The target was a bacterial WGR domain-containing protein, possibly a single domain of it.

Target sequence: MDFEQAPDSFGYIVFDRTDREADARRFYMIAWQSTLLDDGAVVRVFGRKGRWKRIITTPYPSLQAAWPLIRATVKTRLRHQYRIVESG

Starting nanobody (VHH), numbered sequentially along the chain: QVQLQESGGGLVQPGGSLRLSCAASGSISGIKIMGWYRQVPGKERELVATIFPLGTTIFADSARGRFTISRGNAKNTVYLQMNNLKPEDTAVYYCWSLSLGGGPETTWGQGTQVTVSS

Predicted starting complex, target first:
């Protein structure tokens, strides 16, 4: 879904894609981890091959401020043939 | 801090089954992802199975169709059911988790040995 405005809340989305030339599936998760206040961080977790994962954390003062990154990330994953397999 | 404890490893004949358990303790409320890796000595750790918060699972091709991953009712325990075991499945199996509570943190268990031989 392509939302211009941030929703009131956002949990996480998990994506996967089967890589035909590799032994392991690829996955990608994007999550919003908020504090008790309005601020928080976007956490992006992705991996390939079982031994490594990359975790990127980007702080934002609010979900509204983080929304452009979240929206762009979702659009990019879908364009690259990832499918959404779970969200909450 | 999260601590992980594996159990259920052992010696089994080809074609047999084992069920591995991983119990999480400590600051477990932030755990989002759990799963299993395995390692043959001298080789890199290999992803076996991953389970996400609502139960979506991802398996290595070598495990697909033979292994099942699930969470216990308490949500702090993860199981790996391994059926139709082969000698190639011999490895140390490690539980792992990703917690997001106080920032992203990956935790590994100590490992449990699985040996498949006649």
């Amino acid at each position: 879904m392509d939302f211009e405005q941030a929703p009131d809340s956002f949990g996480y989305i998990v994506f996967d894609r089967t890589d035909r030339e590799a032994d392991a599936r690829r996955f990608y998760m994007i999550a919003w981890q908020s504090t008790l206040l309005d601020d928080g961080a976007v956490v992006r977790v992705f991996g390939r091959k079982g031994r490594w994962k990359r975790i990127i954390t980007t702080p934002y003062p609010s979900l509204q401020a983080a929304w452009p990154l979240i929206r762009a990330t979702v659009k990019t994953r879908l364009r690259h043939q990832y499918r959404i397999v779970e969200s909450g | 801090q999260v601590q992980l404890q594996e159990s259920g490893g052992g010696l089994v004949q080809p074609g047999g089954s084992l069920r591995l358990s991983c119990a999480a303790s400590g600051s477990i409320s932030g755990i989002k992802i759990m799963g299993w890796y395995r390692q043959v000595p001298g080789k890199e750790r290999e992803l076996v199975a991953t389970i996400f918060p609502l139960g979506t699972t991802i398996f290595a091709d070598s495990a697909r169709g033979r292994f099942t991953i699930s969470r216990g009712n308490a949500k702090n325990t993860v199981y790996l059911q391994m059926n139709n075991l082969k000698p190639e499945d011999t490895a140390v199996y490690y539980c792992w988790s990703l917690s997001l509570g106080g920032g992203p943190e990956t935790t590994w268990g100590q490992g449990t040995q699985v040996t498949v031989s006649s």

Nothing was measured in the laboratory; all structures and outcomes came from computational prediction.

Versus the starting nanobody, which served as the first incumbent, Phe52Tyr/Ile58Glu/Phe59Glu was predicted to bind worse. These CDR2 substitutions added a hydroxyl to one aromatic ring and replaced two hydrophobic side chains with carboxylates. Neither nanobody could be placed reliably on the target, so the result could not be traced to contacts.

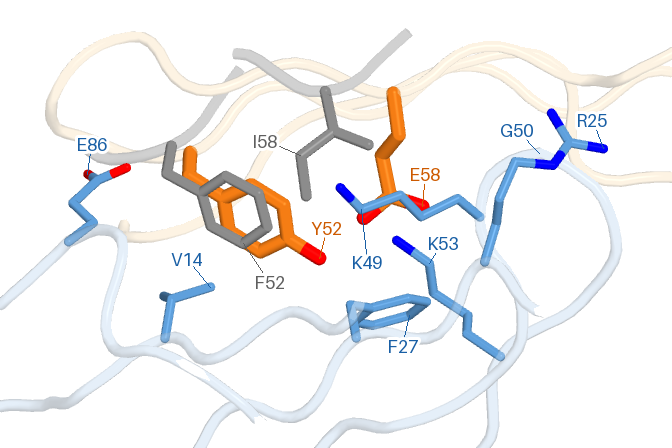
Phe52Tyr and Ile58Glu near target Val14, Phe27 and Lys49, with old side chains in gray, new ones in orange and target residues in blue. Each close-up shows one of several predicted models, with close polar atoms joined by dashes; the text goes by what most predictions agree on, which may be fewer bonds.

Against the incumbent, the Thr56Val variant lost on predicted affinity. Valine kept the branched shape of this CDR2 threonine but lacked its hydroxyl. The binding mode remained uncertain, and no particular hydrogen bond could be held responsible.

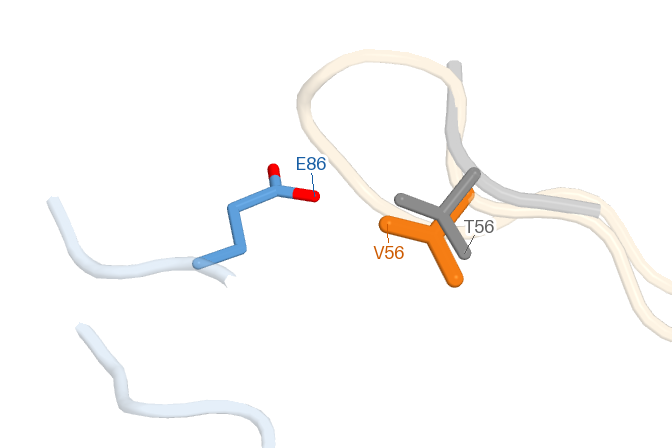
Thr56Val near target Glu86, with the earlier binder superposed on the new pose.

The Phe52Leu/Gly55Leu variant was compared with the incumbent, and its modelled binding was judged worse. It removed an aromatic ring from CDR2 and put a bulky side chain in place of a glycine, which restricts the backbone conformations available to a loop. No dependable complex emerged to show whether either change mattered.

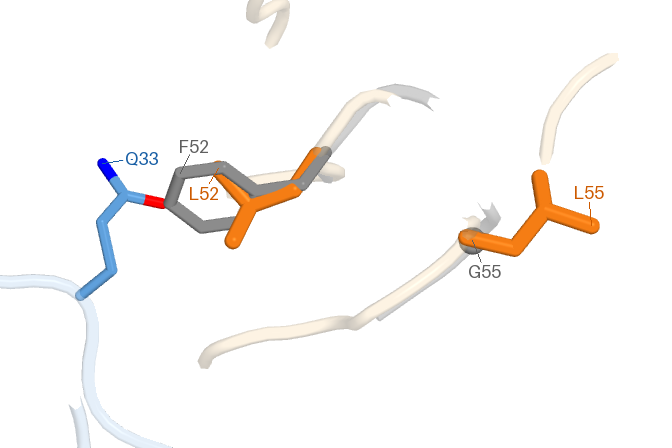
Phe52Leu and Gly55Leu near target Gln33, with the earlier binder superposed on the new pose.

The affinity of the Leu100Asn/Gly101Ala variant was estimated to be lower than that of the incumbent. CDR3 exchanged a hydrophobic side chain for a polar amide and gained a methyl group beside it. With the docking unresolved before and after, contacts offered no explanation.

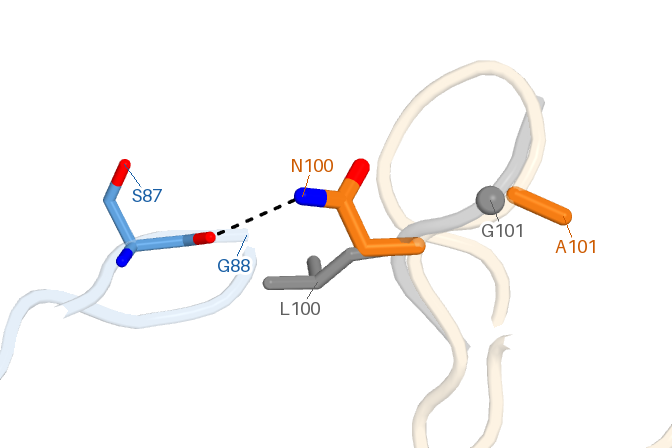
Leu100Asn and Gly101Ala near target Ser87 and Gly88, with the earlier binder superposed on the new pose.

Bearing Ile33Leu/Phe52Tyr/Leu54Gln/Leu98Phe, the binder was expected to bind the target less strongly. The substitutions spanned all three CDRs, making CDR2 more polar and adding an aromatic ring to CDR3. Their effects could not be separated, and the nanobody's position was still in doubt.

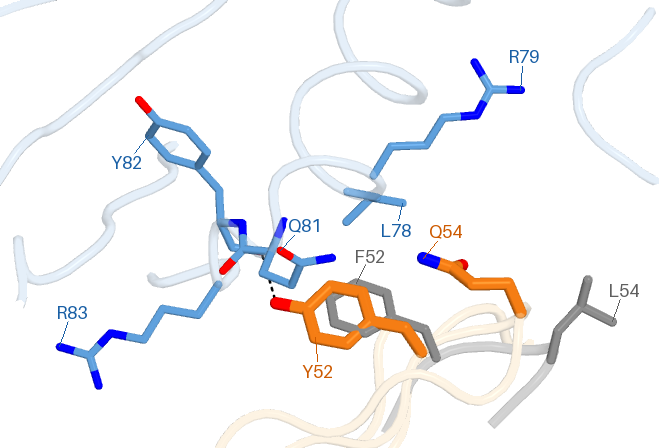
Phe52Tyr and Leu54Gln near target Leu78, Arg79 and Tyr82, with the earlier binder superposed on the new pose.

Versus the incumbent, Thr106Ser bound worse in the prediction. This conservative CDR3 substitution retained the hydroxyl and removed a methyl group. There was no trustworthy interface in which to interpret the loss.

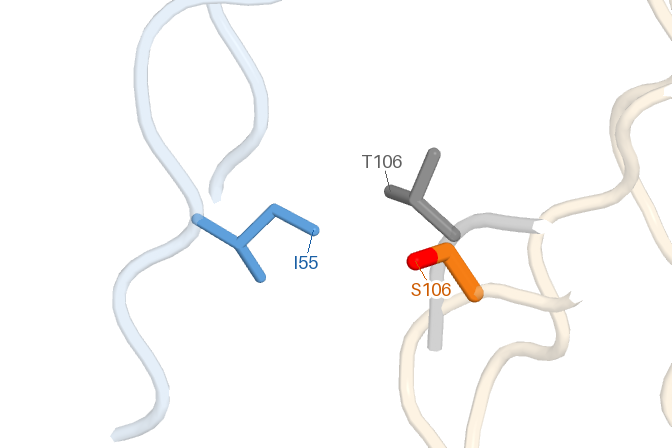
Thr106Ser near target Ile55.

Against the incumbent, the Phe52Tyr/Leu54Phe/Leu100Asn/Gly101Thr variant lost on computed affinity. It made CDR2 more aromatic and CDR3 more polar without settling the binding mode. Phe52Tyr and Leu100Asn had each now recurred in unfavorable variants, but neither had been tested alone.

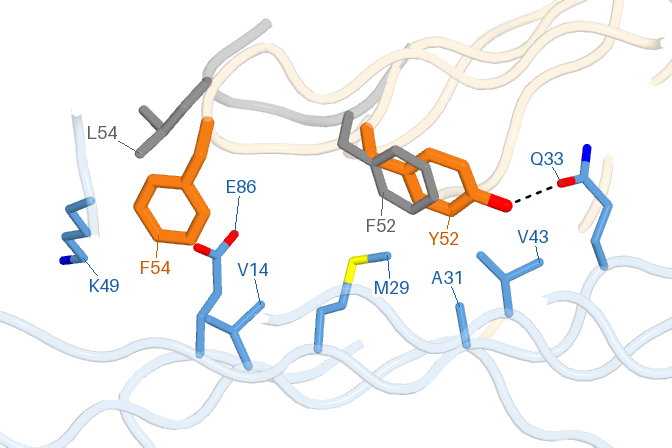
Phe52Tyr and Leu54Phe near target Val14, Met29 and Glu86, with the earlier binder superposed on the new pose.

When the Thr56Arg variant was assessed against the incumbent, its predicted binding was judged worse. A long, positively charged side chain thus did not improve on the CDR2 threonine, just as valine had not. The placement was again too uncertain to suggest why, and the starting sequence remained the incumbent.

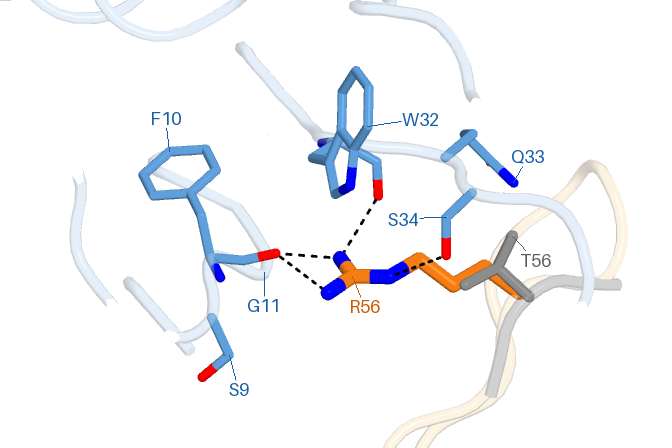
Thr56Arg near target Phe10, Trp32 and Gln33, with the earlier binder superposed on the new pose.

The affinity of the Ile58Phe/Gly101Ser variant was estimated to be higher than that of the incumbent. A credible complex now appeared, in which Phe58 of CDR2 lay against target Asp16 and Phe27, while Ser101 of CDR3 only grazed target Gln33. A flat aromatic ring can cover more of a β-sheet surface than isoleucine and pairs well with another phenylalanine. This made Phe58 the more plausible contributor, although the serine could have acted through loop conformation. Both substitutions were carried forward.

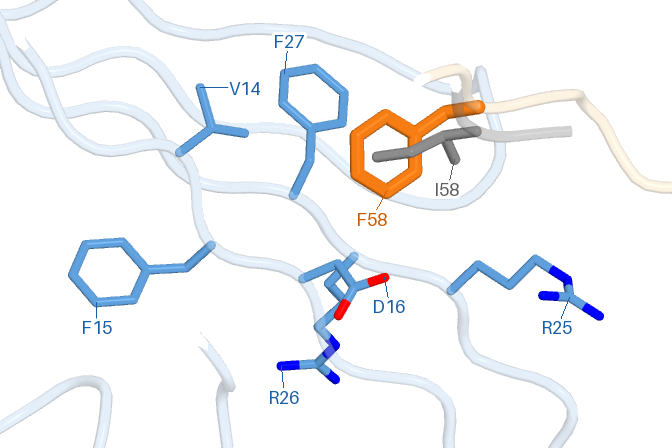
Ile58Phe near target Val14, Asp16 and Phe27.

Bearing the Thr106Glu substitution, the binder was predicted to bind the target more strongly. Thr106 in CDR3 had made only marginal contact with target Lys53 and Ile55. The longer glutamate formed a salt bridge with that lysine and rested against the isoleucine. Because this was the sole substitution, the gain belonged to it, and probably arose from having both the reach and the charge to engage the lysine. This variant became the incumbent.

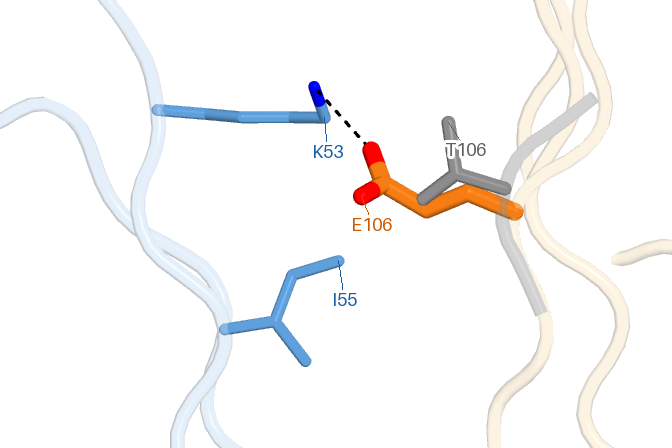
Thr106Glu near target Lys53 and Ile55.

Versus the incumbent, Gly102Arg/Pro104Thr was predicted to bind about equally well. In CDR3, Arg102 merely brushed target Gln33, as the glycine had. Pro104 had lain against target Val43 and Thr57, whereas Thr104 gave up that packing and hydrogen-bonded to target Thr57. The new bond may have compensated for the lost packing, or the two substitutions may have offset each other. Neither was adopted at this step.

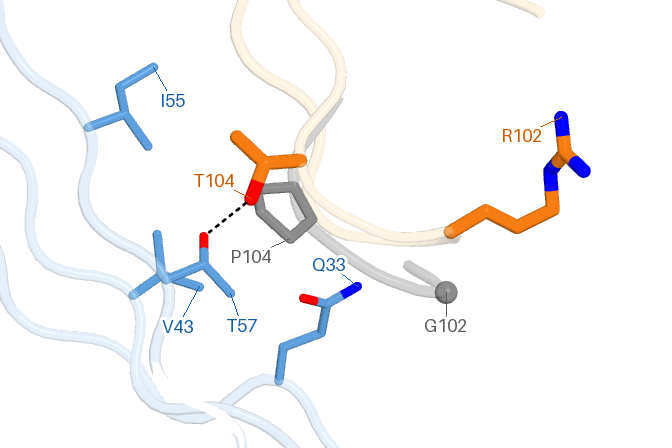
Pro104Thr and Gly102Arg near target Gln33, Val43, Ile55 and Thr57.

Against the incumbent, the Ser99Leu/Gly102Arg/Gly103Thr variant won on predicted affinity. In this version of CDR3, Arg102 extended across target Thr35, Gly40 and Ala41, where the glycine had offered only a glancing contact with target Gln33. Position 99 had no persistent partner as either serine or leucine, and Thr103 lacked even its predecessor's faint contact with target Gln33. Elsewhere, binder Ile31 and Phe58 gained packing against target Tyr12 and Val14, respectively, and the backbone of binder Gly55 formed a hydrogen bond with target Glu86. Binder Phe52 and Leu100 lost their respective contacts with target Phe27 and Val43.

Since the same arginine had contributed little contact in the preceding variant, its neighbors may have shaped the loop so that it could reach the target. No single substitution could be credited, and all three entered the incumbent.

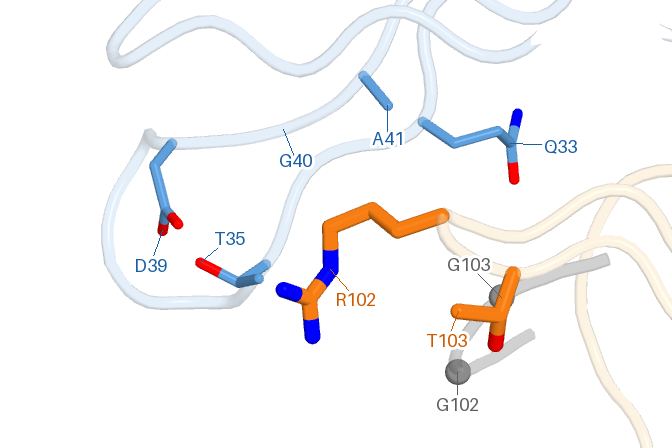
Gly102Arg and Gly103Thr near target Gln33, Thr35, Gly40 and Ala41, with the earlier binder superposed on the new pose.

The Pro104Thr variant was evaluated against this incumbent, and its modelled binding was judged worse. The CDR3 proline had contacted target Val43, Ile55 and Thr57. Threonine kept the Ile55 contact and again hydrogen-bonded to Thr57, but left Val43, while binder Arg102 lost touch with target Ala41. Proline's nonpolar ring and constrained backbone apparently served this loop better than an added hydrogen bond. The earlier tie suggested that the cost depended on the surrounding CDR3 sequence. Proline was retained.

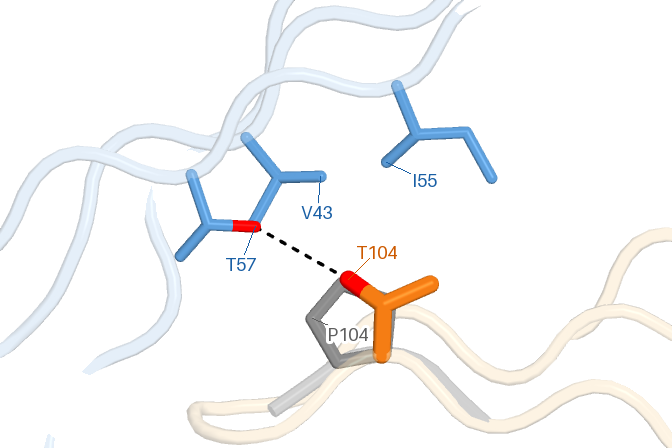
Pro104Thr near target Val43, Ile55 and Thr57.

The affinity of the Pro53Ile/Leu54Arg variant was estimated to be lower than that of the incumbent. Locally, CDR2 gave up little: Ile53 met target Tyr12 as the proline had, and Arg54 preserved the leucine's packing and backbone hydrogen bond with target Glu86 while adding a bond to the backbone of target Ser87. Binder Phe52 and Leu100 also regained target Phe27 and Val43. However, binder Ile31 left target Tyr12, and hydrogen bonds were lost between binder Tyr37 and target Lys53 and between the binder's Gly55 backbone and target Glu86. These scattered changes suggested a less favorable seating of the nanobody, and the pair was discarded.

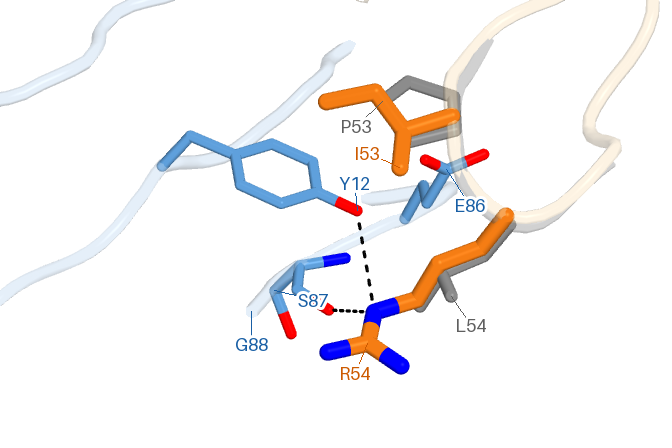
Leu54Arg and Pro53Ile near target Tyr12, Glu86 and Ser87.

Bearing Pro53Asp/Leu54Arg/Phe58Ile/Glu106Gln, the binder was expected to bind the target less strongly. In CDR2, Asp53 exchanged packing against target Tyr12 for a backbone hydrogen bond with target Glu86, and Arg54 again added a bond to the target's Ser87 backbone. Phe58 had covered target Val14, Asp16, Phe27 and Lys49, of which isoleucine reached only Asp16. In CDR3, Gln106 contacted target Lys53 and Ile55, but a neutral hydrogen bond to the lysine replaced the salt bridge.

Binder Leu100 regained target Val43, while Ile31, Tyr37 and Asp61 lost their respective interactions with target Tyr12, Lys53 and Arg25. The diminished packing at position 58 and the missing salt bridges were plausible causes, though their shares could not be resolved. The incumbent was unchanged.

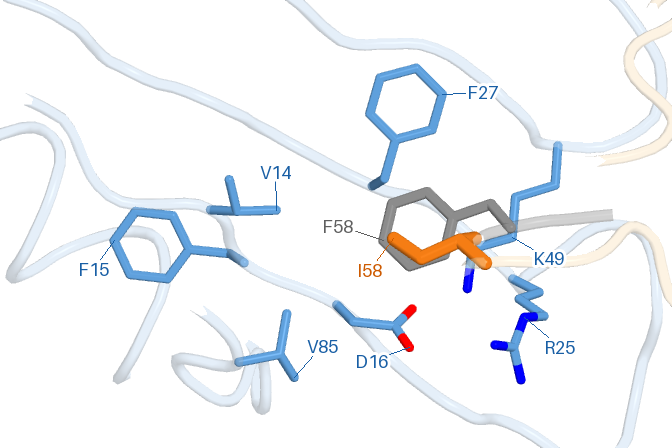
Phe58Ile near target Val14, Asp16, Phe27 and Lys49.

Versus the incumbent, Pro53Phe was predicted to bind worse. Despite its size, the phenylalanine did not reproduce the CDR2 proline's packing against target Tyr12, and instead made a backbone hydrogen bond with target Glu86. The binder's Gly55 lost its bond to that glutamate, Tyr37 lost its bond to target Lys53, and Phe58 left target Lys49, although Phe52 regained target Phe27. Every variant lacking Pro53 had fared worse, including one that kept the Tyr12 contact, so the proline was inferred to help by shaping CDR2. It was kept.

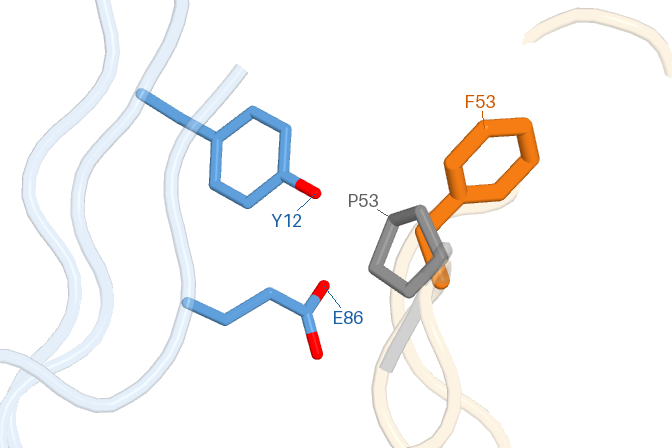
Pro53Phe near target Tyr12 and Glu86.

Against the incumbent, the Phe58Tyr/Ser101Arg variant roughly tied on predicted affinity. Tyr58 in CDR2 added a hydrogen bond to target Asp16 and maintained packing with target Asp16, Phe27 and Lys49, but not Val14. Arg101 in CDR3, like the serine, only skimmed target Gln33 and Val43. Binder Phe52 gained contact with target Phe27, whereas binder Thr56 lost its packing and hydrogen bond with target Val85, and framework Arg64 moved off target Arg25. Gains and losses appeared to balance, and the incumbent stood.

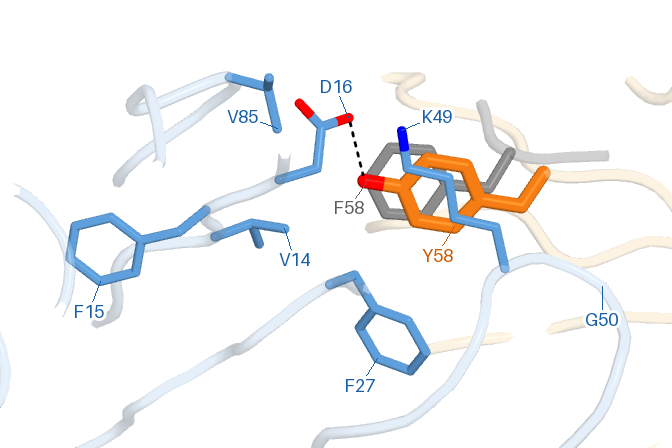
Phe58Tyr near target Val14, Asp16, Phe27 and Lys49.

The Lys32Asn/Ile33Val/Phe58Trp/Leu100Ile variant was compared with the incumbent, and its predicted binding was judged better. In CDR2, Trp58 covered target Val14, Phe27 and Lys49 but relinquished Asp16. In CDR3, Leu100 had touched target Met29 and Gln33, whereas Ile100 sat against the wholly nonpolar group of Met29, Val43 and Val45. In CDR1, position 32 had no lasting contact before or after, and the shorter Val33 withdrew from target Met29, which binder Ile31 now reached. Binder Leu98 gained packing against target Lys53, while binder Tyr37, Phe52 and Arg64 lost their respective interactions with target Lys53, Met29 and Arg25. A better match to the target's hydrophobic surface was a reasonable inference, but no substitution was isolated. All four were kept.

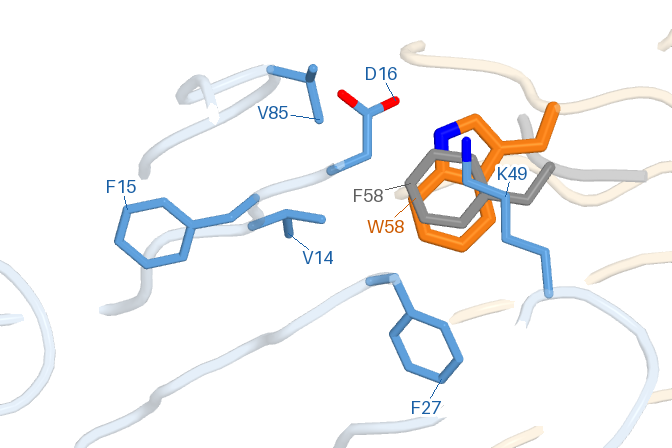
Phe58Trp near target Val14, Asp16, Phe27 and Lys49.

This variant was the best overall, with a confidently modelled interface and far better predicted binding than the starting nanobody. It carried Lys32Asn/Ile33Val/Ile58Trp/Ser99Leu/Leu100Ile/Gly101Ser/Gly102Arg/Gly103Thr/Thr106Glu.

Final sequence: QVQLQESGGGLVQPGGSLRLSCAASGSISGINVMGWYRQVPGKERELVATIFPLGTTWFADSARGRFTISRGNAKNTVYLQMNNLKPEDTAVYYCWSLLISRTPEETWGQGTQVTVSS

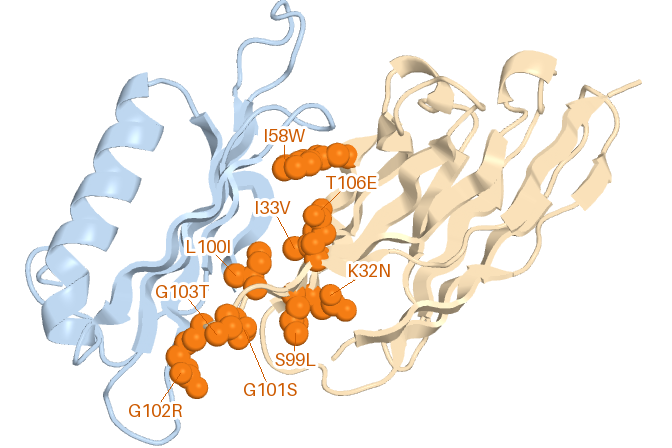
The final complex, with the target in pale blue, the binder in pale orange and side chains that differ from the start as orange spheres.

Overall, the predictions favored nonpolar coverage of the target's strands, supported by specific polar contacts. The favored binder had an aromatic residue at position 58 over target Val14, Phe27 and Lys49, an aliphatic residue at 100 against target Met29, Val43 and Val45, and glutamate at 106 paired with target Lys53. Only the last of these was introduced on its own. Arg102 reached target Gln33, Thr35 and Gly40, apparently with help from the surrounding loop. Among the unchanged binder residues, Ile31 covered target Tyr12, Met29 and Gln33, Phe52 met target Val14, and Leu98 lay against target Lys53 and Ile55. Binder Leu54, Gly55 and Thr56 held target Glu86 through backbone hydrogen bonds, and Thr56 made further bonds to that glutamate and to the target's Val85 backbone.

The predictions argued against replacing binder Pro53, beside target Tyr12, or Pro104, beside target Ile55. Less directly, they disfavored giving up the ring at position 58 or the negative charge at 106. Framework Arg64 remained close to the like-charged target Arg25, a possible liability that was not tested. Added hydrogen bonds brought no predicted gain when they came at the expense of existing packing or interactions elsewhere.